Client: The target is a bacterial mobilisation domain-containing protein whose helices mix greasy side chains with polar and charged ones. How does a binder cover the greasy ones without cutting charges off from water?

The target sequence is: MANRTRNNGMYLMLSDDELEILNKKYELSGCKTLRRFIMKCILEKDIFVLDMKVFKEMSANIGRITGSINQIAKRVNSTSIIYKDDINDLKKLLEKQGKDIYFLRKKLYELGNLGTNYTEKI

The starting 77-residue minibinder is: MKELLRQAKELLREVDANDDMSPDEMLETVSTIMQILDGIEALDIGSPEGYEAVKLLIKIALKLPVKVPQKMKKEFS

Structure prediction before any mutation:
Amino acid sequence: MANRTRNNGMYLMLSDDELEILNKKYELSGCKTLRRFIMKCILEKDIFVLDMKVFKEMSANIGRITGSINQIAKRVNSTSIIYKDDINDLKKLLEKQGKDIYFLRKKLYELGNLGTNYTEKI
Amino acid sequence: MKELLRQAKELLREVDANDDMSPDEMLETVSTIMQILDGIEALDIGSPEGYEAVKLLIKIALKLPVKVPQKMKKEFS
Repeated sequence: MANRTRNNGMYLMLSDDELEILNKKYELSGCKTLRRFIMKCILEKDIFVLDMKVFKEMSANIGRITGSINQIAKRVNSTSIIYKDDINDLKKLLEKQGKDIYFLRKKLYELGNLGTNYTEKI
Repeated sequence: MKELLRQAKELLREVDANDDMSPDEMLETVSTIMQILDGIEALDIGSPEGYEAVKLLIKIALKLPVKVPQKMKKEFS
């Protein structure tokens, strides 16, 4: 097979000091190639490109759910009685909270799969 | 009911010991709270053990939002 899977190049201009740092860290890394060293550094750094709109919406939803749960807590503490409606309300709020956590987990899984798949190919 | 209260206490201990809960751990915690609440509802909400168990579960639920993984709080630069 004559096809190359790595057919994209890039060009970097480095100062003498920048090149010295790069070469020193590359030597210490024990990596067989500069490409492997650079990709290892990139993959070990947790850099998320997260849509800030989605993050803000999730944070706002979590805040509303937390406030509603705290209202149940205040009512239960003030009355020292737990009603069936309190249990039902808490269940509904927990389902919403779990949905928001699942949505966050789904986004993190998508990002983690990109990094994990690259590492496994190396 | 005593078993359900024991489960709520154990869950609180696990949550308090975990300073950096993953999203998977948070979802499992929510599922466990739901299971314990279902058990309390099926038995006797008015019992002292039931009251204490629900209070612990509410306390756990209020802790979950502050367990967001630190990786998501990092600035990307």

Consultant: That depends on side-chain size and chemistry at each position. Every round mutates the incumbent, meaning the best binder so far. All structures and outcomes here are computed, not measured, and may be mistaken.

Client: In the model, do histidine in place of Val68 and tyrosine in place of Pro69 tighten or loosen the complex?

Consultant: They tighten the modelled complex greatly, making this the incumbent. Neither old residue, in the binder's third helix, has a steady contact. His68 now meets target Ile62, Asp100 and Ile101, and Tyr69 meets target Phe55 and Ile62. The rings plausibly cover exposed hydrophobic surface, though neither can take sole credit.

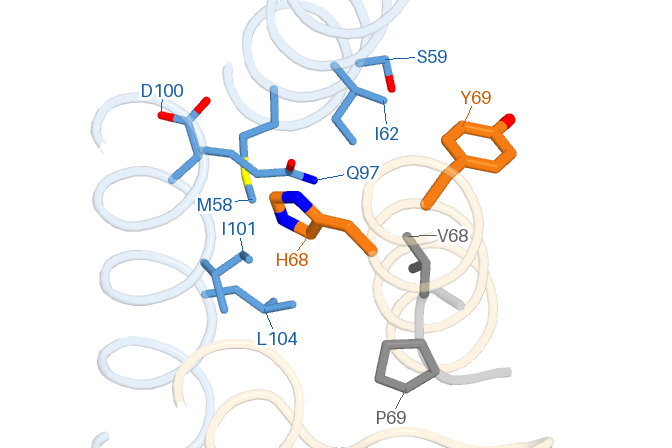
Histidine and tyrosine (orange) replace binder Val68 and Pro69 (gray), with target residues including Ile62, Asp100 and Ile101 in blue. These views use one predicted model apiece and draw its polar contacts as dashes; the discussion ignores those that don't recur across predictions.

Client: What consequence do glutamine in place of Ile33 and serine in place of Pro65 have?

Consultant: Predicted binding becomes stronger, and both are carried forward. Binder position 33, in the second helix, stays against target Leu94. Pro65 only grazes the target, whereas serine hydrogen-bonds to target Thr66 and Gln97. Removing proline may also suit the binder's helix.

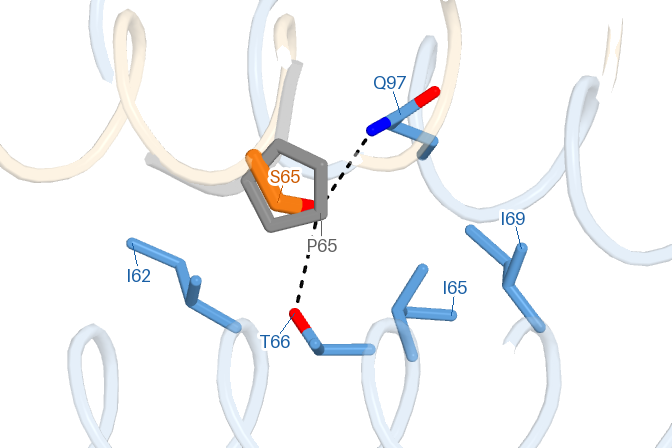
Serine replaces binder Pro65 near target Thr66 and Gln97.

Client: Summarise the effect of lysine in place of Gln33 and threonine in place of Lys55.

Consultant: Greatly reduced binding is predicted, so the incumbent stays. Lys33 still touches target Leu94, Thr55 gives up faint contacts with target Val76 and Asn77, and the binder shifts. A charge beside leucine may be costly, but the mutations are not separated.

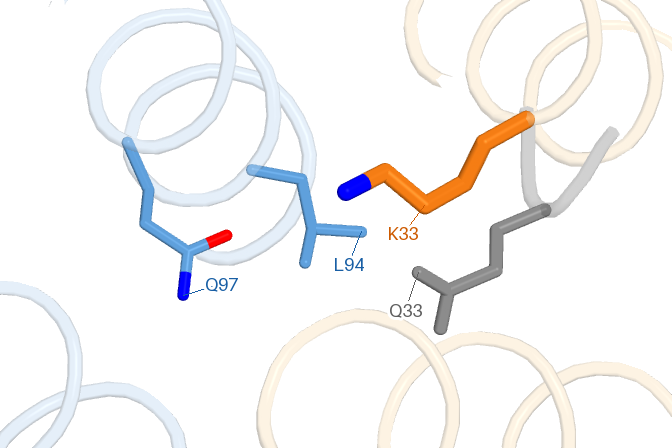
Lysine replaces binder Gln33 near target Leu94 and Gln97.

Client: Does leucine in place of both Met26 and Met34 tighten or loosen the complex?

Consultant: Neither; the modelled complex is about the same, and the incumbent stands. Like the methionines, Leu26 meets target Ile101 and Leu34 meets target Lys91, Leu94 and Glu95. One hydrophobic chain apparently substitutes for another.

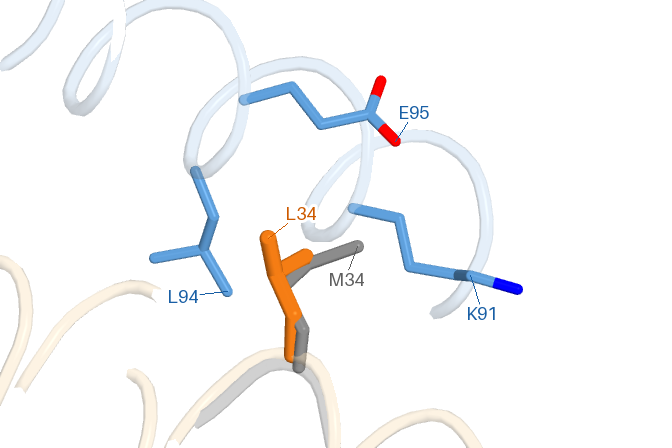
Leucine replaces binder Met34 near target Lys91, Leu94 and Glu95.

Client: What follows from glutamate in place of Leu37 and leucine in place of Met72?

Consultant: Predicted binding becomes much weaker, and the pair is dropped. The binder docks differently: position 37 leaves target Ile87, Leu90 and Lys91 for the area around target Phe55, while position 72 leaves that area for target Ile69, Leu90 and Leu94. The hydrophobic patch probably resists burying a carboxylate.

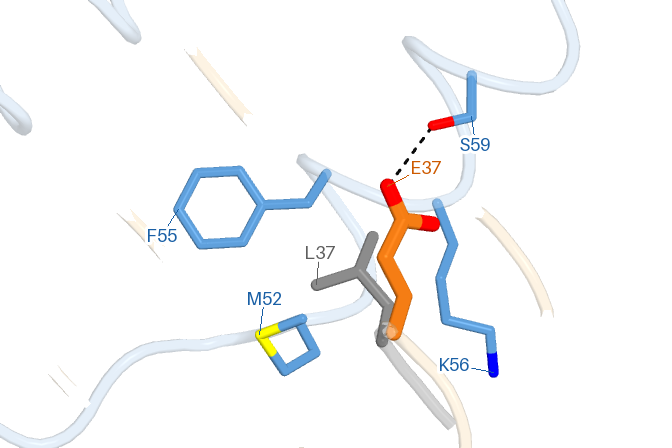
Glutamate replaces binder Leu37 near target Met52, Phe55, Lys56 and Ser59, with the earlier binder overlaid.

Client: Sum up tyrosine in place of Leu37 with histidine in place of Ile58.

Consultant: Sharply reduced binding in the model; neither is kept. Tyr37 retains leucine's partners and adds target Leu94. His58 keeps target Leu90 but trades target Ala73 for Ile69 and a hydrogen bond to Ser68. Despite the added contacts, these polar rings may fit poorly where aliphatic chains sit.

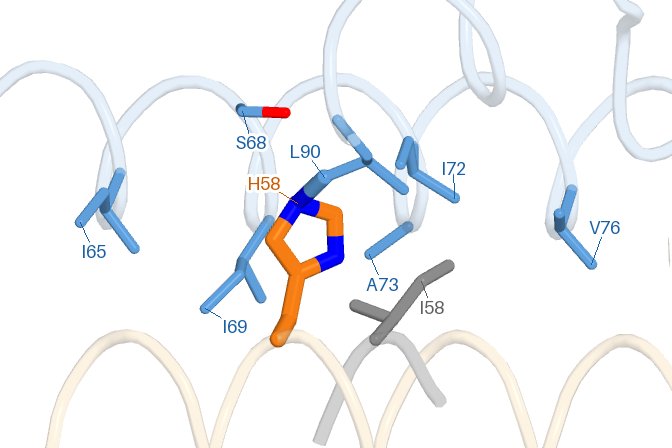
Histidine replaces binder Ile58 near target Ser68, Ile69, Ala73 and Leu90.

Client: Do tyrosine in place of Ile58 and leucine in place of Phe76 tighten or loosen things?

Consultant: They loosen the modelled complex and are discarded. Tyr58 leaves target Ala73, reaching target Ile72 and hydrogen-bonding to the backbone of target Asp86. Leu76 exchanges target Lys107 and Leu111 for Phe55 and Met58. Either crowding at 58 or the missing ring at 76 could be responsible.

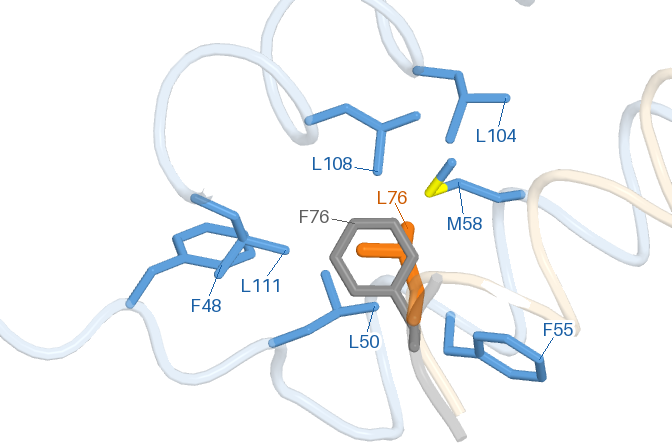
Leucine replaces binder Phe76 near target Leu50, Phe55, Leu104 and Leu108.

Client: What consequence do arginine in place of Tyr51 and proline in place of Met72 have?

Consultant: Computed binding becomes far weaker, so the incumbent remains. Arg51 loses tyrosine's packing against target Val76, Ser80 and Ile81. As the binder shifts, Pro72 abandons the patch around target Phe55 and Met58 for Leu108 and Tyr109. Proline lacks a backbone NH and may distort the third helix.

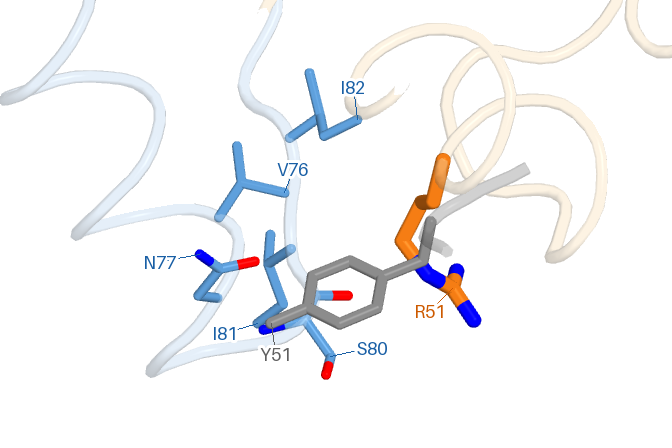
Arginine replaces binder Tyr51 near target Val76, Ser80 and Ile82.

Client: Summarise methionine in place of Leu64 with asparagine in place of Glu75.

Consultant: Essentially unaltered predicted binding; neither is adopted. Met64 only brushes target Gln97 and Ile101, which leucine rests against, and position 75 keeps target Leu108. Close packing at 64 seems dispensable.

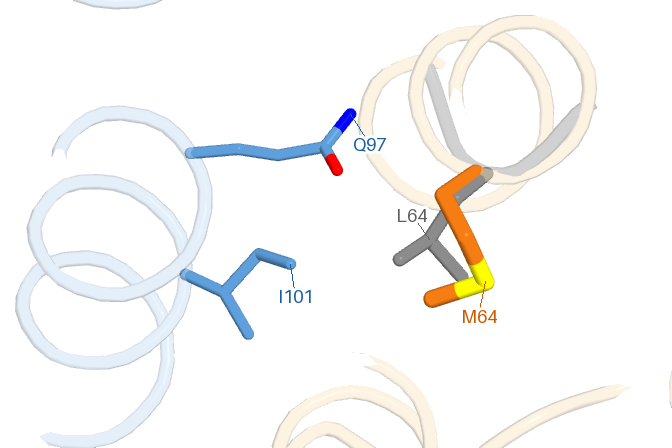
Methionine replaces binder Leu64 near target Gln97 and Ile101.

Client: Do isoleucine in place of Leu37 and valine in place of Met72 tighten or loosen the complex?

Consultant: Neither appreciably, in the model, so the incumbent holds. Ile37 keeps leucine's partners. Val72 no longer reaches target Ser59 or Ile62 but retains Phe55, Met58 and Leu104, which may be enough hydrophobic cover.

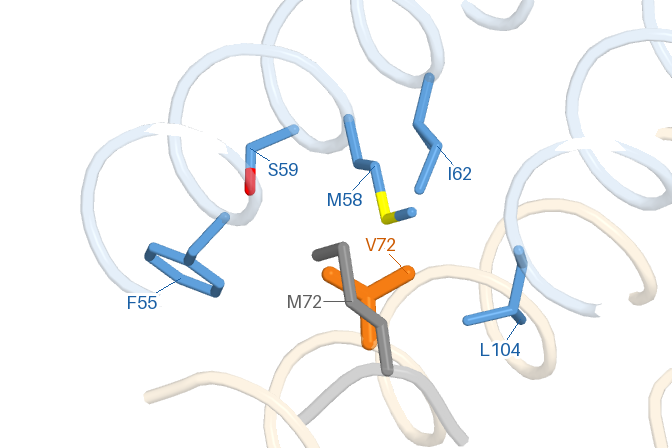
Valine replaces binder Met72 near target Phe55, Met58 and Leu104.

Client: What happens with lysine in place of Met34 and glutamine in place of Asp38?

Consultant: Predicted binding hardly changes, and the pair is left behind. Gln38 loses aspartate's salt bridge to target Lys91, while Lys34 forms one with target Glu95 and still lies against target Leu94. The two effects may cancel.

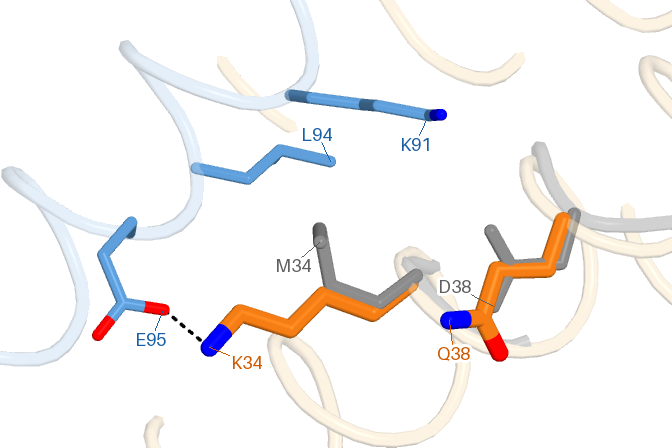
Lysine and glutamine replace binder Met34 and Asp38 near target Lys91, Leu94 and Glu95.

Client: Sum up aspartate in place of Leu27 with asparagine in place of Ser65.

Consultant: Reduced binding is predicted, and the incumbent stays. Leu27 covers target Gly98, Ile101 and Tyr102, whereas aspartate scarcely reaches the target. Asn65 keeps serine's hydrogen bonds and adds one to the backbone of target Ile62. Lost cover at 27 is a plausible cause, though bulk at 65 could contribute.

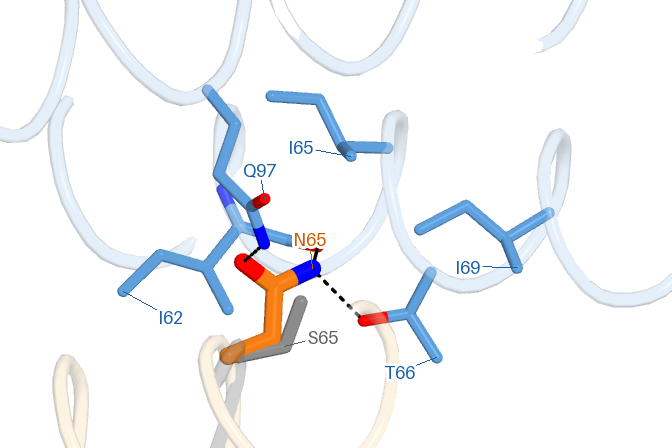
Asparagine replaces binder Ser65 near target Ile62, Thr66 and Gln97.

Client: Do arginine in place of Ala61 and leucine in place of Tyr69 tighten or loosen the complex?

Consultant: They loosen the modelled complex severely and are rejected. Leu69 keeps target Ile62. Ala61 sits against target Ile69, its backbone bonded to target Gln97; arginine also reaches target Leu94 and the backbone of Leu93. I suspect a long, charged chain is awkward in this largely hydrophobic space.

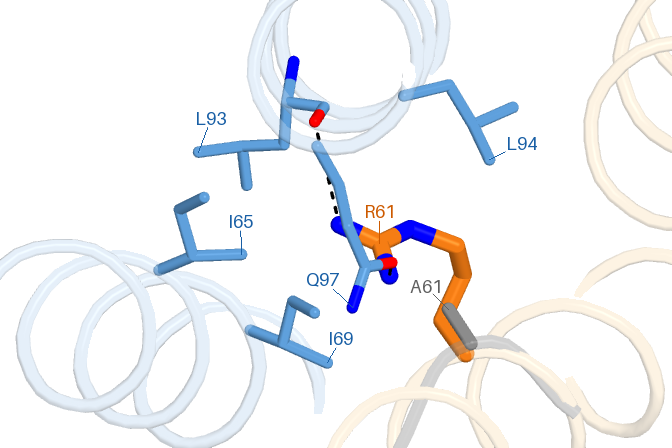
Arginine replaces binder Ala61 near target Ile69, Leu93, Leu94 and Gln97.

Client: What consequence do methionine in place of Leu27 and tryptophan in place of Tyr69 have?

Consultant: Practically none for predicted binding, so neither is retained. Met27 keeps target Ile101 and Tyr102 but loses Gly98. Trp69, despite its larger ring, meets only target Ile62, as tyrosine does.

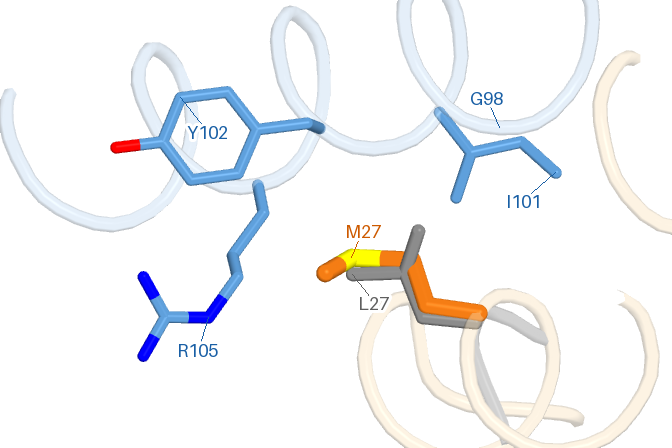
Methionine replaces binder Leu27 near target Gly98, Ile101 and Tyr102.

Client: Summarise glutamate in place of Asp24 with threonine in place of Ser65.

Consultant: Computed binding is about unaltered; the incumbent continues. Glu24 preserves the salt bridge to target Arg105. Thr65 merely skims the target, without serine's hydrogen bonds, which suggests those bonds are not essential.

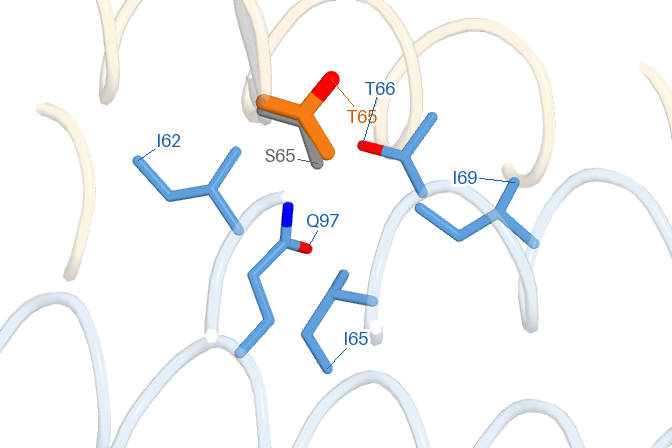
Threonine replaces binder Ser65 near target Ile62, Thr66 and Gln97.

Client: Do isoleucine in place of Gln33 and phenylalanine in place of Tyr69 tighten or loosen things?

Consultant: Neither; modelled binding is similar, and the incumbent stands. Ile33 keeps target Leu94, and Phe69 keeps target Ile62 without a hydroxyl. Since restoring isoleucine appears harmless, the second round's gain probably owes more to replacing binder Pro65.

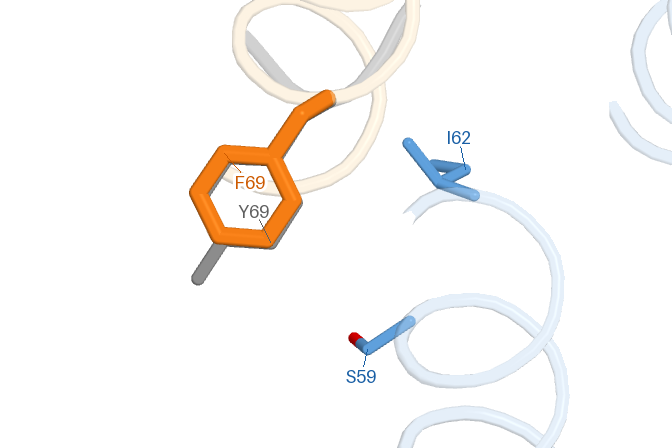
Phenylalanine replaces binder Tyr69 near target Ser59 and Ile62.

Client: What follows from lysine in place of Ile58 and arginine in place of Ser65?

Consultant: Predicted binding becomes much weaker, and both are dropped. Lys58 gains a salt bridge to target Asp86 but loses target Ala73. Arg65 forfeits serine's hydrogen bonds and only grazes target Gln97. Long, charged chains seem ill-suited to one or both sites.

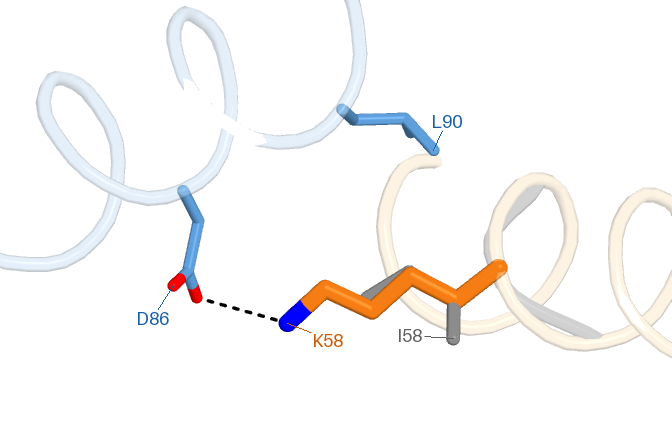
Lysine replaces binder Ile58 near target Asp86 and Leu90, with the earlier binder overlaid.

Client: Sum up isoleucine in place of Leu27 with leucine in place of Met72.

Consultant: Roughly unaltered binding is expected, leaving the incumbent in place. Ile27 retains target Ile101 and Tyr102. Leu72 keeps target Phe55, Met58 and Ser59, losing Ile62 and Leu104. Its tolerance here points to binder Glu37 as the fifth round's problem.

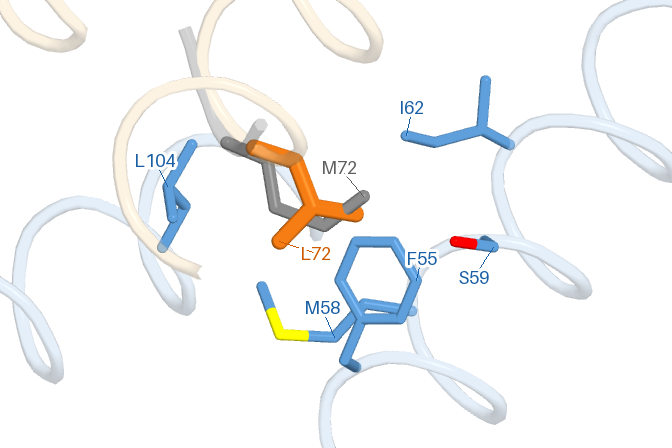
Leucine replaces binder Met72 near target Phe55, Met58 and Ser59.

Client: Do lysine in place of Glu10 and arginine in place of Tyr51 tighten or loosen the complex?

Consultant: Neither; the modelled complex is much the same, and they are not adopted. Position 10, in the binder's first helix, has no steady contact either way. Arg51 packs less widely than tyrosine but hydrogen-bonds to the target backbone at Val76, Thr79 and Ser80. That implicates binder Pro72 in the eighth round's loss.

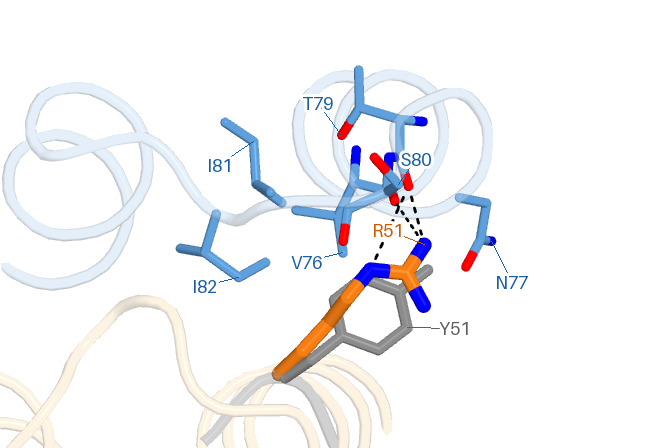
Arginine replaces binder Tyr51 near target Val76, Thr79, Ser80 and Ile82.

Client: Which design is best overall?

Consultant: The second round's, carrying Gln33, Ser65, His68 and Tyr69. Its predicted binding is far better than the starting design's, and its interface is modelled with confidence.

Its sequence is: MKELLRQAKELLREVDANDDMSPDEMLETVSTQMQILDGIEALDIGSPEGYEAVKLLIKIALKLSVKHYQKMKKEFS

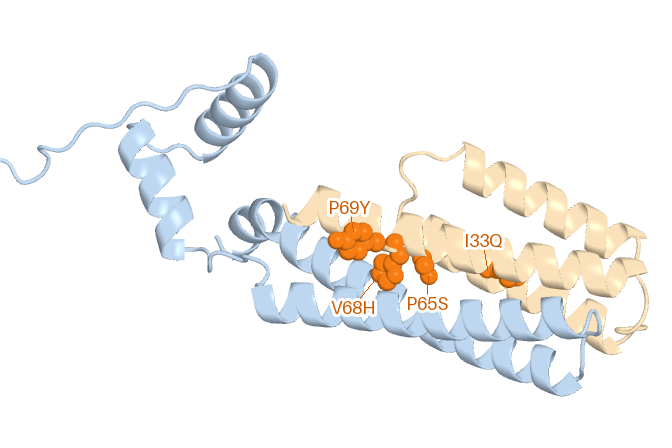
The whole final complex shows the target in pale blue and the binder in pale orange, with side chains that differ from the start as orange spheres.

Client: What does this target want from a binder?

Consultant: The predictions favor two helices with a broad hydrophobic face. That means aliphatic chains at binder positions 37 and 58 around target Leu90, and leucine, isoleucine or methionine at 27 against target Ile101 and Tyr102. Methionine, leucine or valine suits binder position 72, facing target Phe55 and Met58, while binder Phe76 covers a cluster of target leucines.

The largest predicted gain comes with binder His68 and Tyr69 together beside target Ile62, and other aromatic rings also serve at 69. Small residues are favored at binder positions 61 and 65: alanine at the first, serine or threonine at the second. Charge is accommodated at binder positions 24, 34, 38 and 41, opposite complementary target charges, and position 51 accepts tyrosine or arginine against the target's loop.

The predictions argue against proline at binder positions 65 and 72, charge at 27, 33 and 37, and bulky polar or charged chains at 58, 61 and 65. Because the mutations come in pairs, those individual assignments are inferences. Across them, an added hydrogen bond or salt bridge is no guarantee of stronger predicted binding when the hydrophobic fit is disturbed.